# Tuning a minibinder against cob(I)alamin adenosyltransferase

The target is cob(I)alamin adenosyltransferase from Vibrionaceae, possibly a single domain of it: MKVILLHGLYMHGVVMMRLEKRLRGAGHEVLNLSYNTLKPDLVSIFSRMDDFVDGEETAIVAHSMGGVITRIYLENGSEMSTKINTVITLGTPHKGSKVAAFFKQVGIGDFMFQASGKFLLPENEPRWPKGSTLYSLAGDTRIGPAAVLVKGEKSDGTVLLEETKIEGMASHEVFPLTHIALIFSKQVSARILEILSQEQTTETT

The starting design is an 83-residue minibinder: MTPEELARYKRNLARMKELVDLIIALRAEVSLDGNGPYDLNDPLVKLIAEALDLFEEAVDDPSLSLEQVAKFEEQFGRVIRVL

Backbone model:
């Protein structure tokens, strides 16, 4: 099936190359979308997603901030966004990120979320859009800034475990991995492939 | 950890450090295309692919401690900073 890969903040599509190869090896058609994470052009990103979807059922696998961009696409995209039946997120701060909020307060991260700022505001609890099934995959190995800045809470070292939960998700699955290791674990990629195989055979309801 | 496992860990981490140094040096001289598919004939892409392979192997190696895997992740962080 068609699969879009979205990387997270400060990354490049090249880091998704191993996961891309594994998905293509399983017979999937893949768009590994690289974008400027400091000045994301959502119009361009969504246009590239639309062109790839081209009216066909498509899944999205997104790391970290890429999952936030995915929800914005589902909520604000064209007719093509309705073809996204399955979304798998890897360490996505669906509720916003306390670590990101800290960096914003000290003036480091403000421009990163300009187009997505409205979804990070605490005015209403975010809900996952109906019509797309979300599998939220998360890590709980606390190596990274969250271990120092937010002590006593489970996290992948960058994103708190509670931040990876959102109302309307189909599953929340935890792996003994750091934020970055989620991209490279064969355990996680095997689970991704399993989900995609199951959704291809049962996605008629 | 067996002596063989320890030797493999030390070899792989040393190679990872070497690869990262090469990636940083080459990235200073050449650009990296922001769009895939990535061409393994490109020398920079080839070095990155090998570093990704070593990091993936470390993540999936049950003989490594969390601290040992964290050393590979630290080196990978050096790559991220130059991409």
């Amino acid at each position: 099936m068609k699969v879009i890969l979205l990387h997270g903040l400060y990354m490049h599509g090249v880091v998704m190359m191993r996961l891309e190869k594994r998905l293509r090896g399983a017979g999937h058609e893949v768009l590994n979308l690289s974008y400027n994470t400091l000045k994301p052009d959502l119009v361009s990103i969504f246009s590239r997603m639309d062109d790839f979807v081209d009216g066909e059922e498509t899944a999205i696998v997104a790391h970290s901030m890429g999952g936030v961009i995915t929800r914005i696409y589902l909520e604000n995209g064209s007719e093509m966004s309705t073809k996204i039946n399955t979304v798998i997120t890897l360490g996505t701060p669906h509720k916003g990120s306390k670590v990101a909020a800290f960096f914003k307060q000290v003036g480091i991260g403000d421009f990163m979320f300009q187009a997505s700022g409205k979804f990070l505001l605490p005015e209403n609890e975010p809900r996952w859009p109906k019509g797309s099934t979300l599998y939220s995959l998360a890590g709980d190995t606390r190596i990274g800034p969250a271990a120092v800045l937010v002590k006593g809470e489970k996290s992948d070292g960058t994103v708190l475990l509670e931040e990876t939960k959102i109302e309307g998700m189909a599953s929340h699955e935890v792996f003994p991995l750091t934020h970055i290791a989620l991209i490279f674990s064969k355990q996680v990629s095997a689970r991704i492939l399993e989900i995609l195989s199951q959704e291809q055979t049962t996605e008629t309801t | 950890m067996t002596p063989e496992e320890l030797a493999r860990y030390k070899r792989n981490l040393a190679r990872m450090k070497e690869l990262v140094d090469l990636i940083i040096a080459l990235r200073a001289e050449v650009s990296l295309d922001g769009n895939g598919p990535y061409d393994l004939n490109d020398p920079l892409v080839k070095l990155i692919a090998e570093a990704l392979d070593l990091f993936e192997e470390a993540v999936d190696d049950p003989s490594l401690s969390l601290e040992q895997v964290a050393k590979f992740e630290e080196q990978f962080g050096r790559v991220i900073r130059v991409l």

The target site has a hydrophobic center formed by V14, V15, M17, I180, A181 and F184, bordered by polar H12, R18, T178 and K186. The binder covers it with helices 2 and 3 and the loop before helix 2. Every structure and outcome here is a computer prediction, and none is a laboratory measurement.

## Trial 1: D60N

Binder D60, on helix 2, rests against target S185 and K186 and hydrogen-bonds to the K186 backbone. What happens when its acid becomes an amide?

Result: The mutation is predicted to strengthen binding and is kept. N60 retains those contacts and adds a hydrogen bond to the backbone of target F184, probably because an amide can donate a hydrogen where a carboxylate cannot.

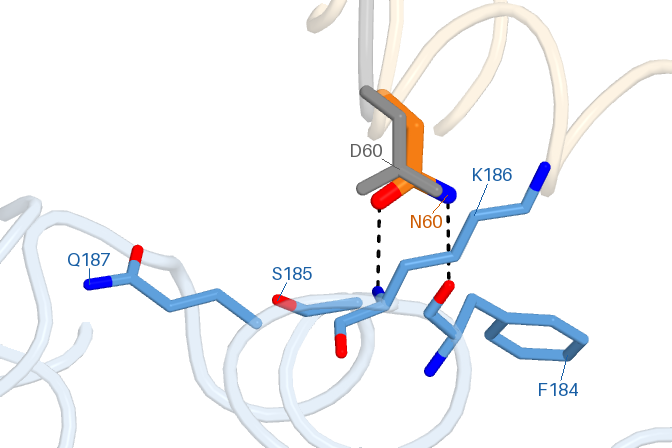
D60N beside target F184, S185 and K186, with the old side chain gray, the new one orange and target residues blue. The close-ups each come from a single predicted structure, whose polar contacts are dashed; a bond that most other predictions lack is treated as absent in the text.

## Trial 2: D33G and N60E

In the binder's loop, the D33 backbone hydrogen-bonds to target H12, while N60 holds the backbone of target F184 and K186. How do glycine and glutamate compare?

Result: The pair is predicted to weaken binding sharply and is dropped. G33 has no stable contact, and E60 loses the F184 bond. A floppier loop or the missing amide could be responsible.

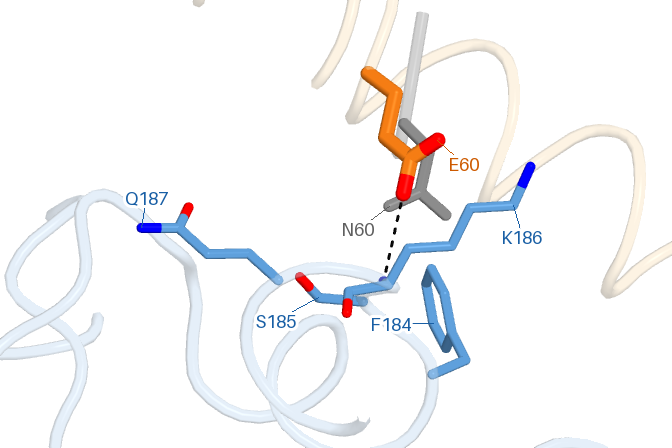
N60E beside target F184, S185 and K186.

## Trial 3: L52M and N60R

Binder L52, on helix 2, sits against target M17, R18 and F184, and N60 lies beside target K186. What do longer side chains do here?

Result: Predicted binding is far weaker, so neither stays. M52 still finds hydrophobic partners in target V15, M17 and F184. R60 loses the backbone bonds and brings positive charge near K186, a plausible cause that this pairing cannot isolate.

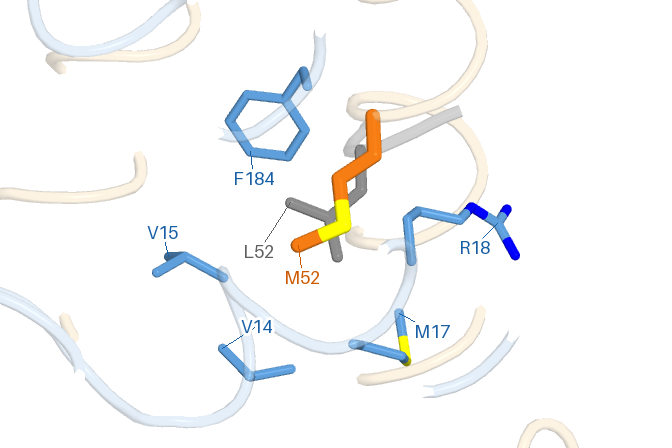
L52M among target V15, M17, R18 and F184.

## Trial 4: L32N

Binder loop residue L32 leans on target H12. How does a polar residue of similar size fare?

Result: L32N is predicted to weaken binding and is set aside. N32 makes no lasting contact, and binder Y38 loses its hold on target H12 and the V14 backbone. Leucine may help seat the loop.

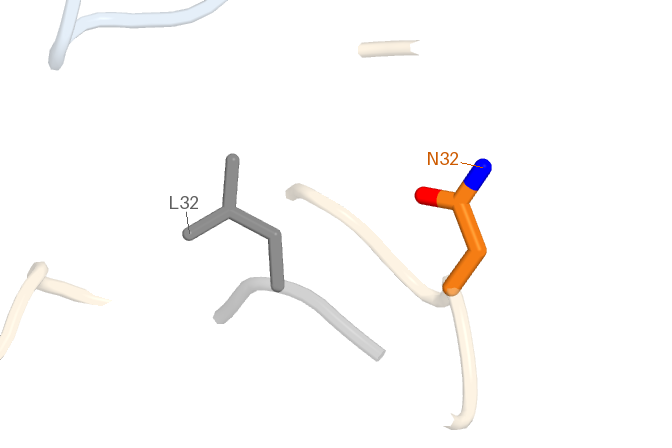
L32N, with the old binder overlaid on the new pose.

## Trial 5: D53M and F76I

Binder D53, on helix 2, forms a salt bridge with target R18. On helix 3, F76 contacts target V15, I180 and F184. What follows when both become aliphatic?

Result: Together they are predicted to strengthen binding, and both join the best design so far. M53 lies along R18, I76 only grazes I180, and binder L52 and F55 pick up target V15 and A181, respectively. Helix 2 may settle more snugly, though neither mutation can be credited alone.

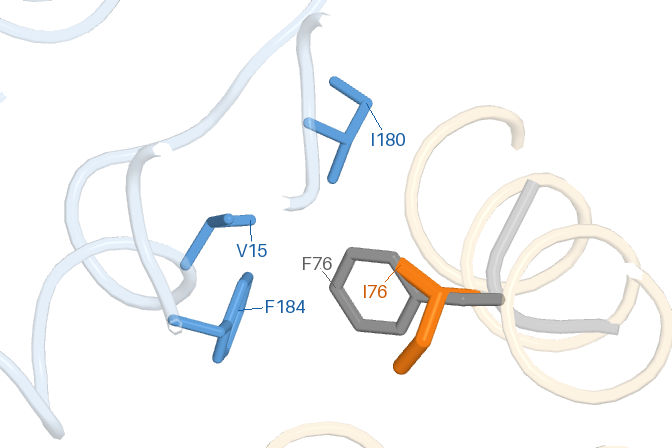
F76I near target V15, I180 and F184.

## Trial 6: M53E

Binder M53 rests on target R18. Does a negative charge here matter?

Result: Predicted binding is essentially unchanged, and M53 stays. E53 also lies against R18 without forming a salt bridge, suggesting that a long side chain serves whether charged or not.

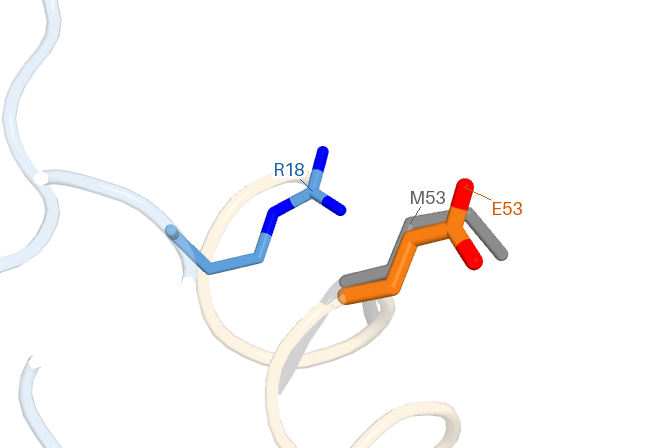
M53E beside target R18.

## Trial 7: L52F and N60V

Binder L52 now touches target V15, M17, R18 and F184, while N60 bonds to the target backbone. What about an aromatic ring at 52 and valine at 60?

Result: This combination is predicted to weaken binding greatly and is discarded. No reliable pose emerges, so contacts cannot explain it. Phenylalanine might crowd the center, and valine's side chain cannot form hydrogen bonds.

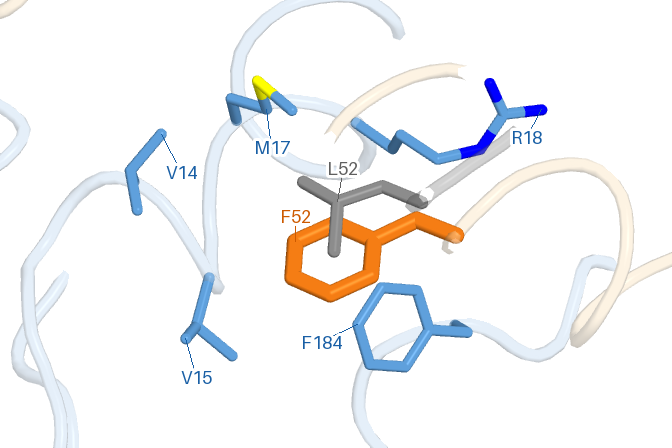
L52F with target V15, M17, R18 and F184.

## Trial 8: L66I

Binder L66, on helix 3, meets target T141. Does moving its branch point make a difference?

Result: Binding is predicted to stay about level, so L66 remains. I66 brushes target T141 and I143, at an edge where exact shape seems to matter little.

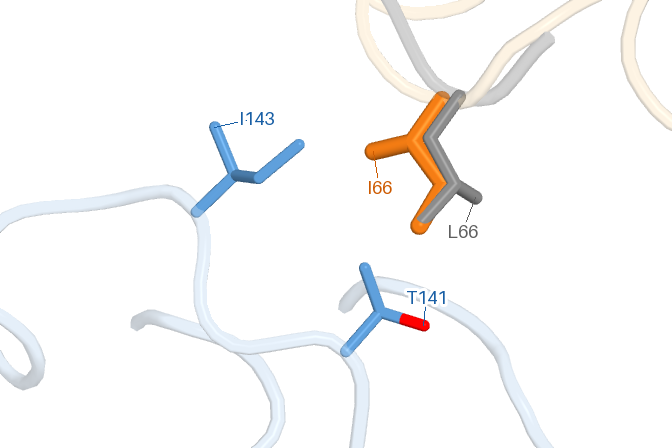
L66I near target T141 and I143.

## Trial 9: G34D and I80M

The backbone of binder loop residue G34 bonds to target S34, and I80, on helix 3, touches target M11. How do aspartate and methionine perform?

Result: The pair leaves predicted binding much the same and is not adopted. D34 only skims target H12 and S34, while M80 keeps M11 and reaches target I180. The effects may cancel, or both may be small.

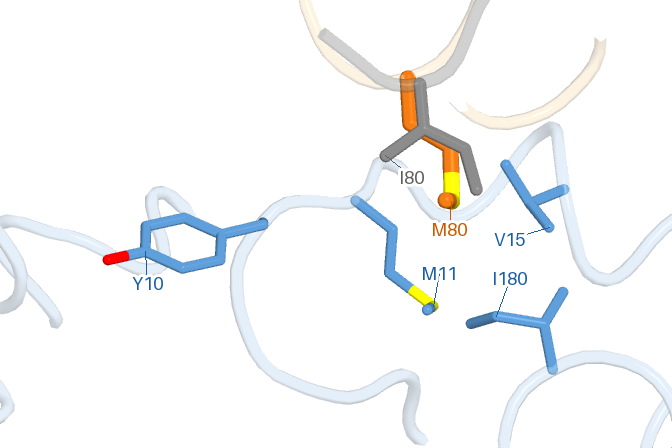
I80M among target Y10, M11, V15 and I180.

## Trial 10: L52E and E56W

Binder L52 covers the target's hydrophobic center. One turn along, E56 touches target F184 and forms a salt bridge with R18. What if 52 becomes charged and 56 aromatic?

Result: A large loss in binding is predicted, and both are rejected. The binder shifts, with E52 bonding to the backbone of target H12 and V15, and W56 meeting target M11, H179 and I180. Charge on a greasy patch and the lost salt bridge are both plausible costs.

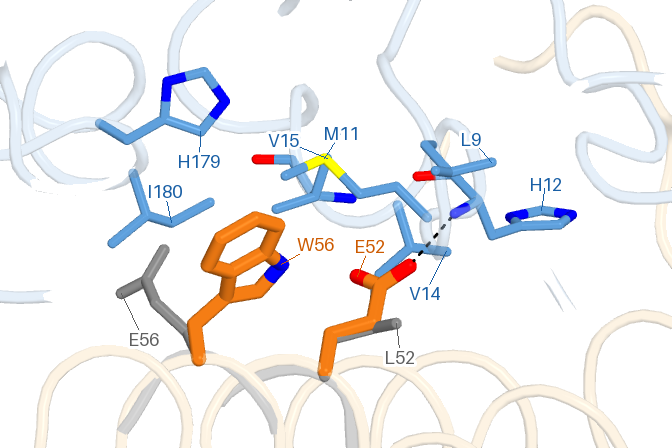
L52E and E56W near target M11, H12, V15, H179 and I180, with the old binder overlaid on the new pose.

## Trial 11: V59T and E73T

Binder V59, on helix 2, contacts target A181, F184 and S185. E73, on helix 3, hydrogen-bonds to target T178. What does threonine do at both positions?

Result: These mutations are predicted to weaken binding markedly and are dropped. T59 keeps valine's neighbors, while T73 loses T178 and scarcely reaches target I180. The penalty could reflect that lost bond, a hydroxyl in largely nonpolar surroundings at 59, or both.

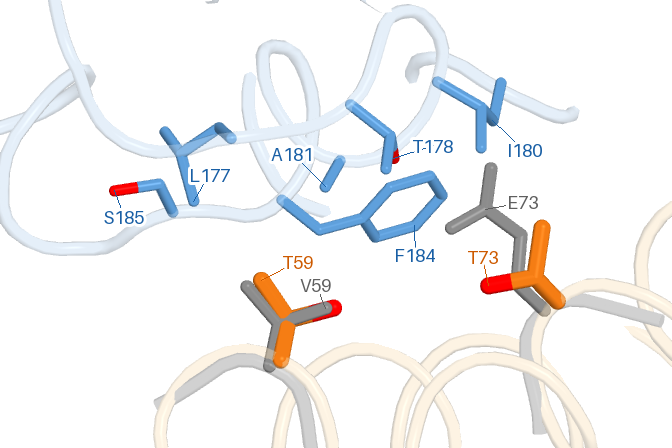
V59T and E73T with target T178, I180, A181, F184 and S185.

## Trial 12: F55S

Binder F55, on helix 2, lies over target A181 and F184. How does a small polar residue compare?

Result: Serine is predicted to weaken binding, so F55 stays. S55 touches only F184, presumably leaving hydrophobic surface uncovered.

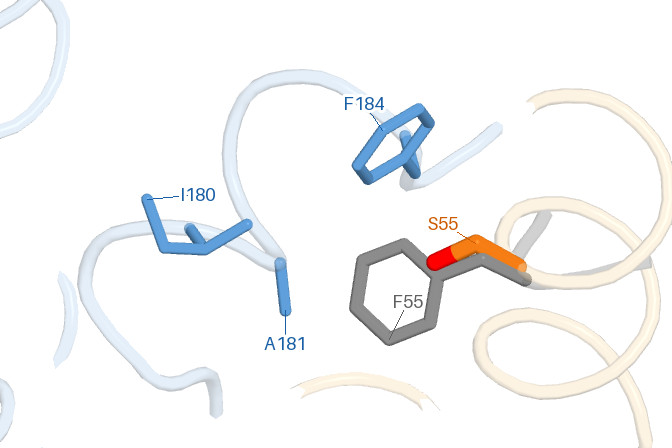
F55S beside target I180, A181 and F184.

## Trial 13: E73P and I76E

Binder E73 bonds to target T178, and I76 lightly touches target I180. What do proline and glutamate bring to helix 3?

Result: Predicted binding falls steeply, and neither is kept. There is no dependable pose to inspect, but proline could disrupt the helix, and E76 would put charge near hydrophobic I180.

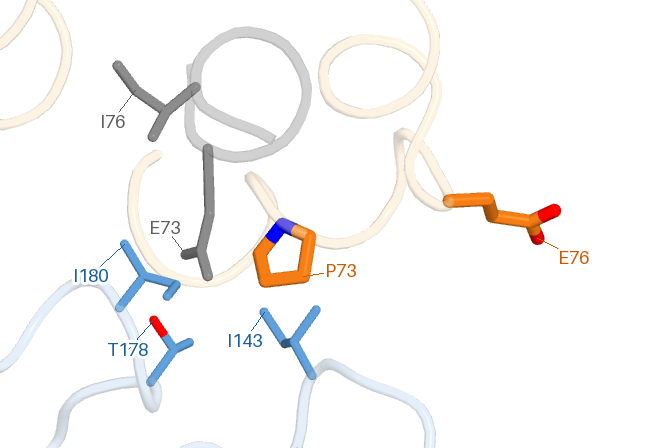
E73P and I76E overlaid on the earlier design's pose, with target I143, T178 and I180.

## Trial 14: G36A and V69F

Binder loop residue G36 shares a backbone hydrogen bond with target N32, while V69, on helix 3, has no regular target partner. What comes of enlarging both?

Result: The pair is predicted to strengthen binding and is carried forward. The A36 backbone bonds to target H12, binder G34 and N35 gain bonds to the backbone of target Y35 and N36, and F69 grazes target I143, T178 and A181. A steadier loop or extra coverage may help, but their shares are unresolved.

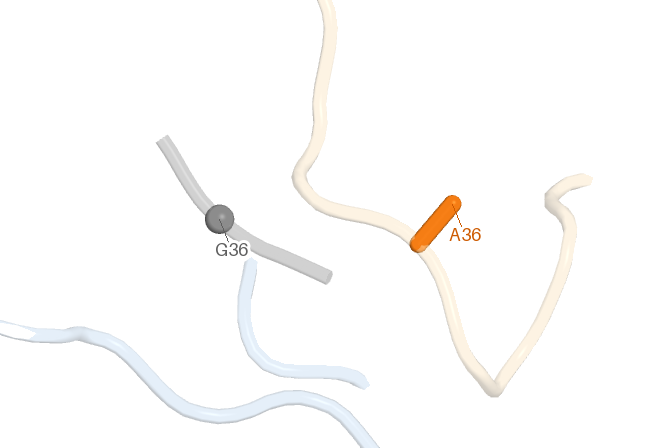
G36A, with the old binder overlaid on the new pose.

## Trial 15: N35Q and Y38S

In the binder's loop, N35 hydrogen-bonds to target N36 and R48. Y38 lies against target V14, M17 and E20 and bonds to E20. What if the first grows and the second shrinks?

Result: The change is predicted to weaken binding and is not kept. Q35 just reaches target H12, S38 has no consistent partner, and binder D33 and G34 lose their backbone bonds to the target. The loop's contacts appear to depend on one another.

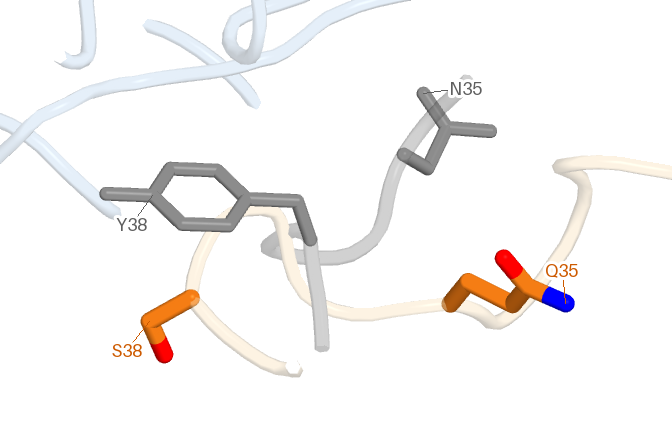
N35Q and Y38S, with the old binder overlaid on the new pose.

## Trial 16: N60W and E73F

Binder N60 bonds to the backbone of target F184 and K186, and E73 to target T178. How do aromatic rings fare in their places?

Result: They are predicted to weaken binding severely and are discarded. The pose is too uncertain to read, though added bulk and lost hydrogen bonds are reasonable suspects.

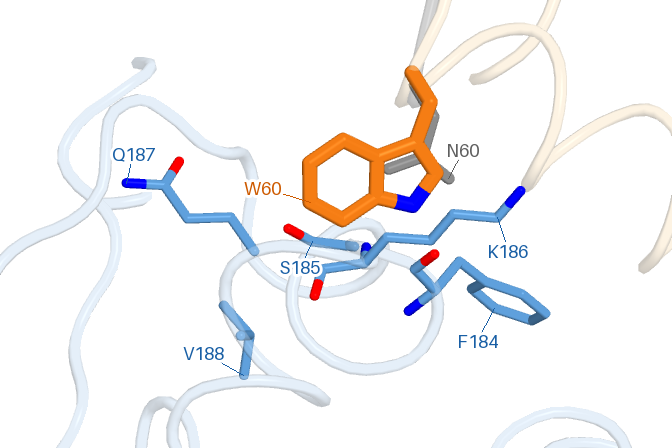
N60W overlaid on the earlier design's pose, with target F184, S185 and K186.

## The best design and what the target wants

The overall best comes from trial 14 and carries G36A, D53M, D60N, V69F and F76I. It is predicted to bind far more strongly than the starting design.

Its sequence is: MTPEELARYKRNLARMKELVDLIIALRAEVSLDGNAPYDLNDPLVKLIAEALMLFEEAVNDPSLSLEQFAKFEEQIGRVIRVL

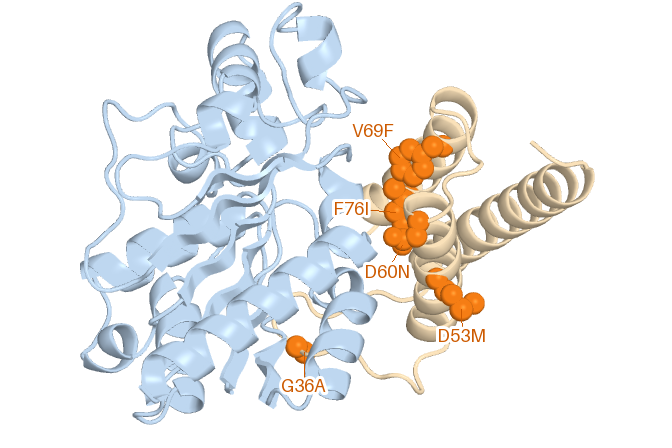
The final complex, with the target pale blue, the binder pale orange and side chains that differ from the start as orange spheres.

The predictions favor a hydrophobic face on binder helix 2, with L52, F55 and V59 covering target V15, I180, A181 and F184, supported by I76 and I80 on helix 3. Around it they favor matched polar partners: asparagine at 60 for the target backbone, E56 for target R18 and E73 for target T178. The preferred binder loop keeps L32 against target H12 and Y38 against V14, M17 and E20. Binder positions 53 and 66 appear more forgiving.

The predictions argue against polar replacements for binder L32 or F55. Less certainly, because these mutations come in pairs, they also disfavor charge or extra bulk at 52, shrinking Y38, and giving up the hydrogen bonds of N60 and E73.